The binder covers a stretch of β-strands and adjoining loops on ApaG, a Co2+/Mg2+ efflux protein from Cytophagales. This surface mixes aromatic and aliphatic side chains with exposed backbone and a few charges. The binder is a nanobody (VHH) of 120 residues.

Target sequence: MTEAYSNGFLITVDTTHLPEFELNPPYKHFFSYQITIKNLSNQPGQLVSRFWEIIDGVGSKETVKGLGVVGQQPVIESGNSFTYTSGCPLVSSIGKMSGHYVFLNLEDQSTFKVEIPAFELIPAYHLN

Starting binder: EVQLVESGGGLVQPGRSLTLSCAASGFSVSKYPVGWYRQAPGKQRELVAAILDDVILSIDSVRGRFTISRDNAKNSIYLQMNSLRPEDTALYYCARVEDNYILGLEYIYWGQGTQVTVSS

Predicted complex (target, then binder):
Amino acid sequence: MTEAYSNGFLITVDTTHLPEFELNPPYKHFFSYQITIKNLSNQPGQLVSRFWEIIDGVGSKETVKGLGVVGQQPVIESGNSFTYTSGCPLVSSIGKMSGHYVFLNLEDQSTFKVEIPAFELIPAYHLN
Amino acid sequence: EVQLVESGGGLVQPGRSLTLSCAASGFSVSKYPVGWYRQAPGKQRELVAAILDDVILSIDSVRGRFTISRDNAKNSIYLQMNSLRPEDTALYYCARVEDNYILGLEYIYWGQGTQVTVSS
């Protein structure tokens, strides 16, 4: 579990390796990651877009940009949270993800970034 | 409107094959993660196989027996099921998934399901 706080929002990440899947080559591993986005500010915010950087072990680097998360642009009121889960396939057994969300402050119509903490994608058997 | 219509289910003997088809409308099957799920009596709906961009994955219990594919020109998704076993008996659902959220049941567009029954 990894956390980051920025601009009044707390992002918590929890990852799980899912070894029970058969994947087509060259993919070897699939990881689930659960994100909890908590609004600790006193203003409502709407998640507008996401940006991800994904590093696959030995130097493969990809970026992902998109509107919302899981097909939603949730409005997160003060003190409330939004939780979703997604997945990341890897060619290597170890990877890393990081990024940010862009939010809209619904009171003043400004936009701001909320940092997603960098986290590793590591199978539990590698953590002996 | 997003719609998914499954077909091809039926009653078959163990060891036989079936091909399930899913006709999609309201979106392009090439632009979203897609998958097949199944629900046996008294159990939760579970993932069987999915296509995430160029990643094809399946659960271990169907390894070597089931193959998911898609035909972008026909906007359709298929599940080839070989060497069927009684434990494969379930209602099979075609799905459009948001992002790579394949392990939960939320944020998924479902078809109506097609019944597969494997018995002697």

All structures and outcomes here are computed, so the verdicts reflect predicted interfaces rather than measured affinities. Numbering runs sequentially along each chain, not by an antibody scheme. Each round mutates the current lead, meaning the best binder so far.

## Round 1

Q: What would you expect if I102->M/Y107->L were applied to the starting binder?

A: Expect much weaker binding, likely. In the binder's CDR3, I102 rests against target F30, and Y107 against target V70 and Q72. The variant cannot be placed reliably on the target, so its contacts are unknown and neither mutation can be blamed alone.

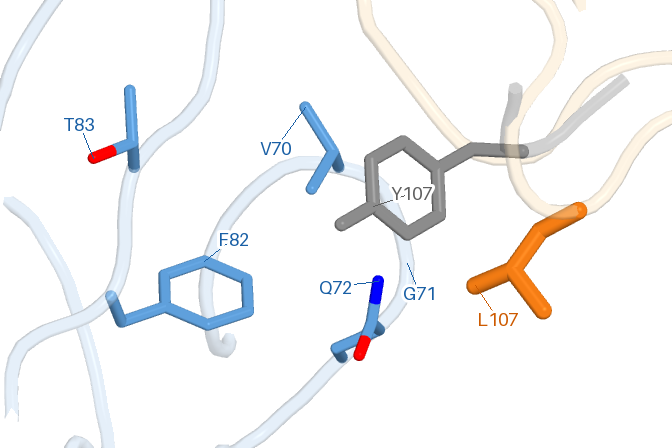
Y107->L is shown near target V70, Q72 and F82, with the old side chain gray, the new one orange and target residues blue. Each close-up shows one of several predicted models, with close polar atoms joined by dashes; a bond that most other predictions lack is treated as absent in the text.

## Round 2

Q: Does the Y101->G variant hold on to the target more tightly?

A: Seemingly yes, by prediction, and it becomes the current lead. The CDR3 tyrosine lies against target V70 and T85, whereas glycine only grazes target T85 and S86. Binder Y107 gains contact with target F82, while binder D99 loses its packing against target V70. Removing the bulky ring may let the loop settle better.

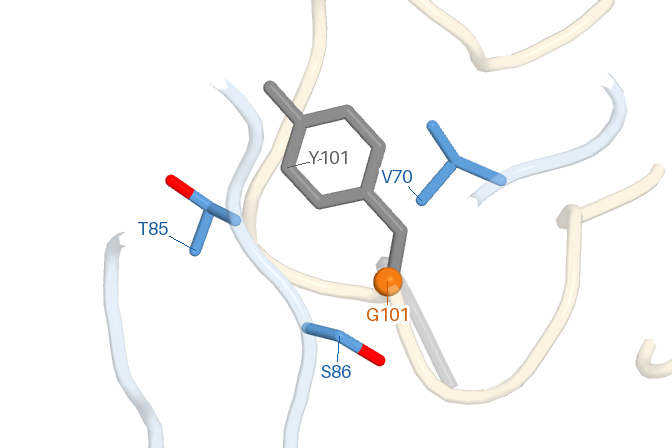
Y101->G is shown with target V70, T85 and S86.

## Round 3

Q: Would you expect L52->F/D54->Y/I102->V to loosen this binder's hold?

A: Yes, the predicted hold loosens greatly. Binder L52 and I102 both touch target F30, and binder D54 hydrogen-bonds to target N24 and Y27. No dependable complex emerges for the variant. Two new rings may crowd CDR2, or valine may leave a gap, but these effects cannot be separated.

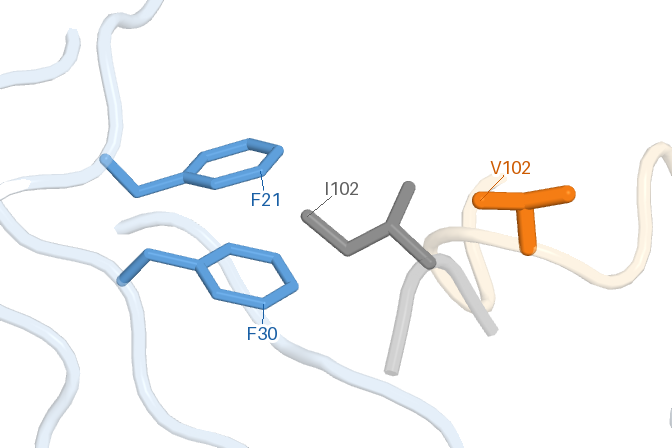
I102->V is shown beside target F21 and F30.

## Round 4

Q: Could you say whether L103->F is a favourable change for binding?

A: It is predicted to be neutral, so the lead keeps leucine. This CDR3 leucine touches target L18, and phenylalanine also reaches target F21 and F30. The wider contact brings no evident benefit.

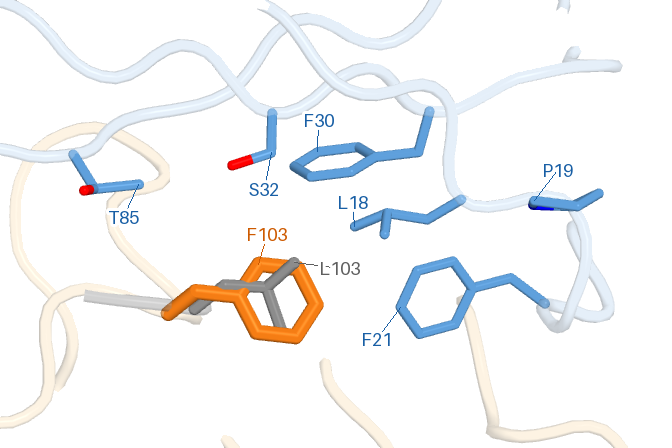
L103->F is shown among target L18, F21 and F30.

## Round 5

Q: What would you expect from L57->Y?

A: Expect far weaker binding, probably. Binder L57, in CDR2, nestles among target F21, L23 and F30. With tyrosine, the binder's placement is uncertain. A larger side chain tipped with a hydroxyl may fit this hydrophobic patch poorly.

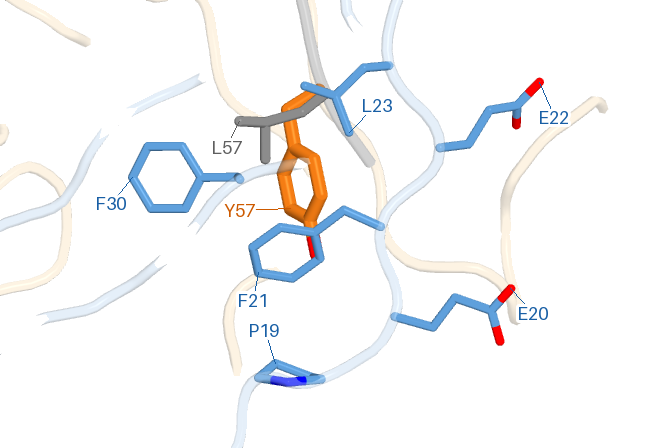
L57->Y is laid onto the earlier design's pose, near target F21, L23 and F30.

## Round 6

Q: Does the V55->H/E98->I variant grip the target more tightly?

A: Seemingly not; its modelled grip loosens sharply. V55 in CDR2 contacts target Y27 and P89, while E98 in CDR3 lies against target V70 and G71. Both mutations change polarity as well as shape, but there is no trustworthy structure to show which matters more.

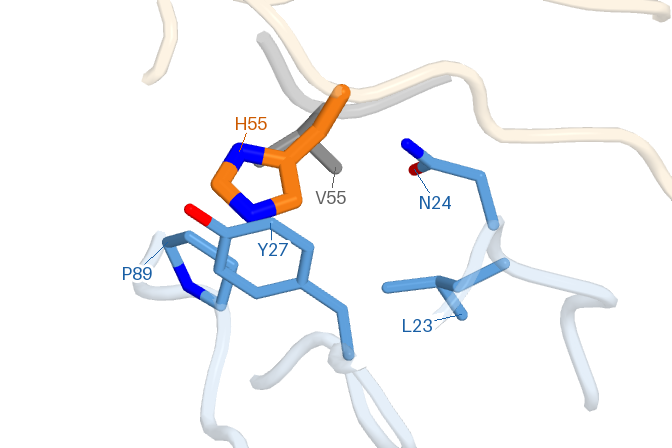
V55->H is overlaid on the earlier design's pose, beside target L23, Y27 and P89.

## Round 7

Q: Would you expect D99->T to loosen the hold on the target?

A: Yes, the computed hold is much looser. Binder D99, in CDR3, forms a salt bridge with target R50 and a hydrogen bond to the backbone of target V70. Neutral threonine cannot replace that charge pairing, which may be why the variant finds no convincing binding position.

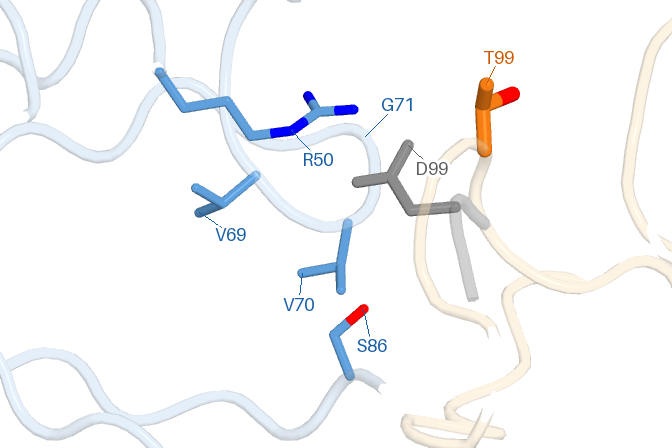
D99->T is laid onto the earlier design's pose, near target R50 and V70.

## Round 8

Q: Could you say whether S58->E favours binding?

A: No, it is predicted to be strongly unfavourable. Binder S58, in CDR2, shares a backbone hydrogen bond with target E22. The variant has no reliable placement, but repulsion between neighbouring glutamates is a plausible cause.

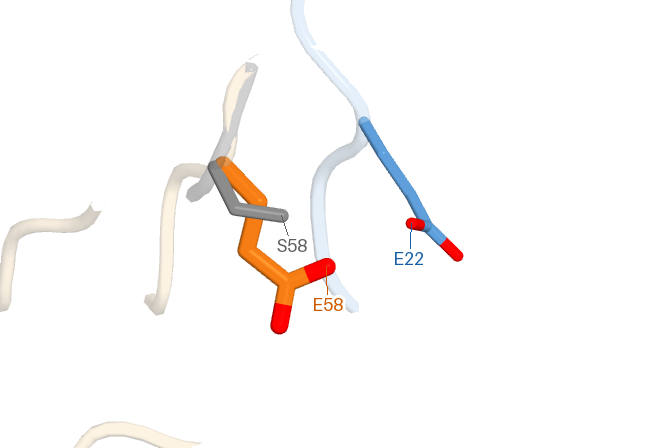
S58->E is overlaid on the earlier design's pose, next to target E22.

## Round 9

Q: What would you expect if P33->N/G101->S/G104->N were applied?

A: Expect stronger binding, probably, and all three are carried forward. The two CDR3 glycines only brush the target. Binder S101 now lies against target S86 and hydrogen-bonds to it and to the backbone of target T85, on which binder N104 also rests. Position 33, in CDR1, has no stable target contact before or after. Small polar side chains seem to suit this hydroxyl-bearing strand, though no mutation is tested alone.

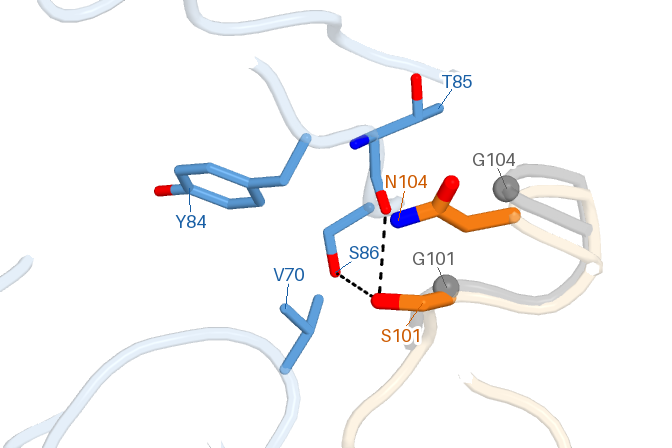
G101->S/G104->N is shown with target Y84, T85 and S86.

## Round 10

Q: Does the V55->Q variant hold on more tightly?

A: Seemingly not; its predicted grip is far weaker. In the current lead, V55 touches target L23, Y27 and P89, of which glutamine keeps only Y27. Binder D54 also loses its contacts with target N24 and Y27, although binder L57 picks up target L23. The longer, polar side chain probably unsettles this part of CDR2.

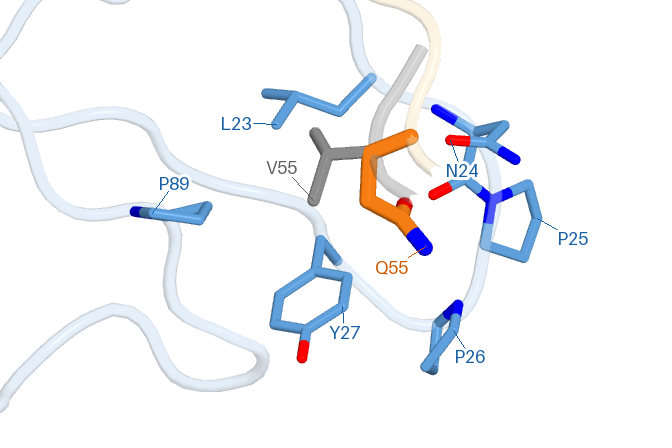
V55->Q is shown among target L23, N24, Y27 and P89.

## Round 11

Q: Would you expect E98->I alone to loosen the hold?

A: Yes, the modelled hold loosens. Isoleucine keeps glutamate's contact with target V70 but loses target G71, perhaps because it is shorter. The setback is milder than in round 6, hinting that V55->H contributes there, although the leads differ.

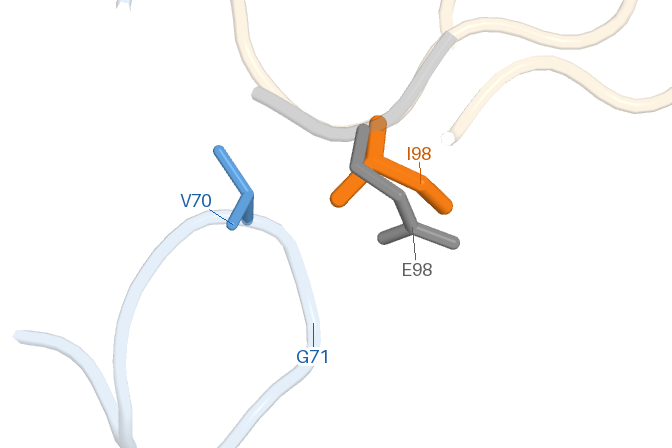
E98->I is shown beside target V70 and G71.

## Round 12

Q: Is D54->E/L57->I a favourable change for binding?

A: It is neither favourable nor harmful in the prediction, and the lead stands. Like aspartate, glutamate hydrogen-bonds to target N24 and Y27. Isoleucine keeps leucine's contacts with target F21 and F30 and adds target L23. Both mutations preserve the chemistry, which probably explains the tolerance.

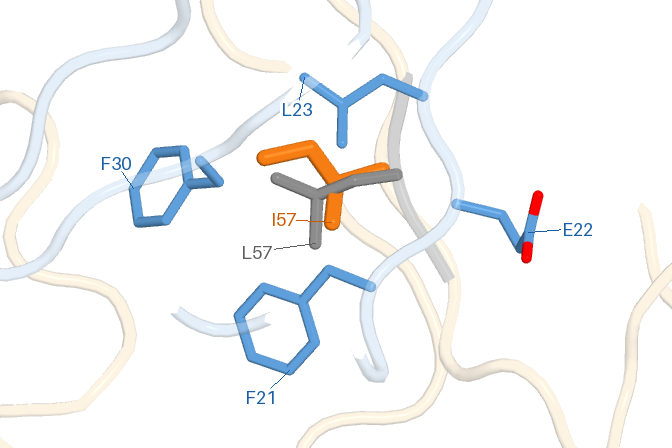
L57->I is shown with target F21, L23 and F30.

## Round 13

Q: What would you expect from L52->I/D54->I/L57->I?

A: Expect weaker binding, likely. Binder I52 still meets target F30, and binder I57 makes the same contacts as in round 12. Binder I54 keeps the backbone bond with target N24 and still touches target Y27, but no longer hydrogen-bonds to it. That lost bond is a reasonable suspect, though L52->I may contribute.

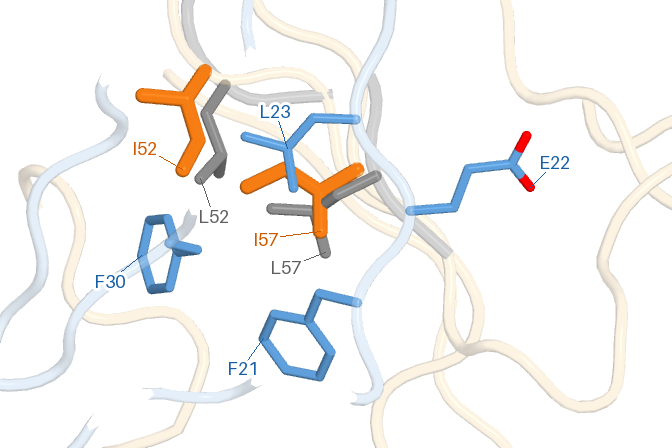
L52->I/L57->I is shown near target F21, L23 and F30.

## Round 14

Q: Does L103->F tighten the grip of the current lead, which now carries the round 9 mutations?

A: Seemingly not; the predicted grip stays similar and leucine remains. Phenylalanine retains leucine's contact with target L18 and adds target F21 and S32. As in round 4, touching more residues does not make a better design.

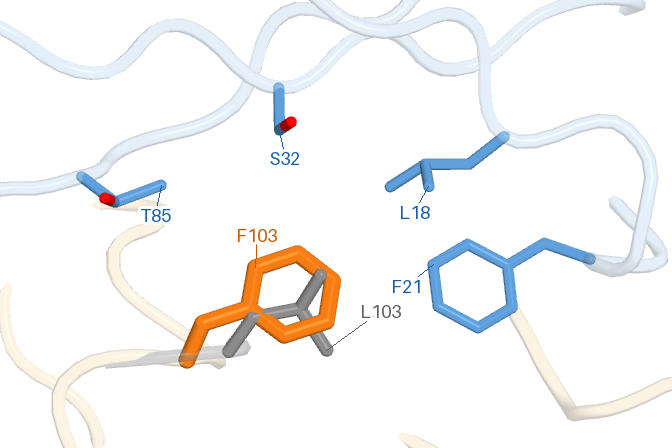
L103->F is shown among target L18, F21 and S32.

## Round 15

Q: Would you expect S58->V/N104->D to loosen this binder's hold?

A: No, the computed hold tightens, and both mutations are kept. Binder V58 preserves the backbone bond with target E22, and valine generally suits an extended strand. Binder D104 stays against target T85 and adds a hydrogen bond to its backbone, while binder D99 loses its bond to target V70. Either mutation, or both, could supply the gain.

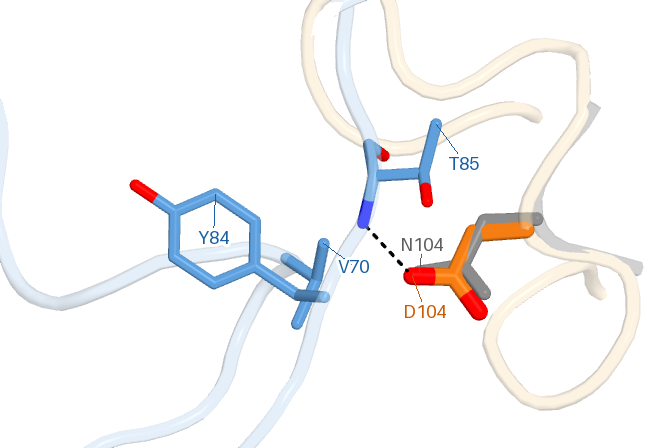
N104->D is shown with target V70, Y84 and T85.

## The best design

The round 15 variant is best overall, ranking far above the start with a confidently predicted interface. Its net mutations are P33->N/S58->V/Y101->S/G104->D.

Final binder: EVQLVESGGGLVQPGRSLTLSCAASGFSVSKYNVGWYRQAPGKQRELVAAILDDVILVIDSVRGRFTISRDNAKNSIYLQMNSLRPEDTALYYCARVEDNSILDLEYIYWGQGTQVTVSS

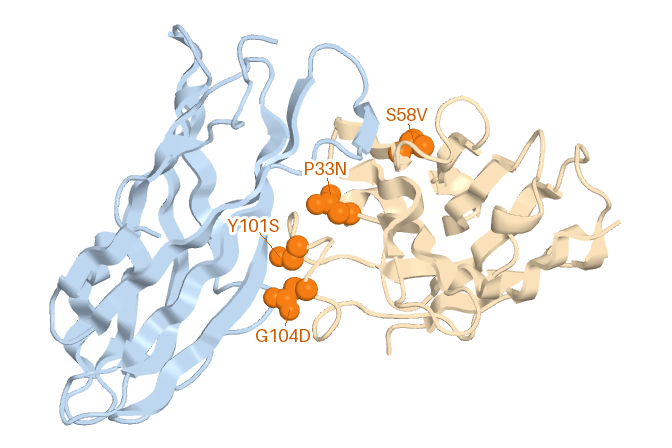
The whole final complex has the target pale blue and the binder pale orange, with side chains that differ from the start as orange spheres.

## What this target wants

Around target F21, L23, F30 and P89, the predictions favour aliphatic side chains: binder L47, L52, V55, L57, I59 and I102. Binder I56, V58 and D60 pair backbone to backbone with target N24, E22 and E20, and binder R63 forms a salt bridge with target E22. At binder position 54, either acidic residue can hydrogen-bond to target Y27.

In CDR3, the predictions favour D99 opposite target R50, with E98 and Y107 against the target's V70 loop. Compact polar residues, binder N100, S101 and D104, bond along the target strand from T85 to G87.

The predictions argue against tyrosine at binder position 57 or 101, glutamine at 55, glutamate at 58, isoleucine at 98 and threonine at 99. Enlarging binder L103 to phenylalanine appears tolerated but offers no expected gain.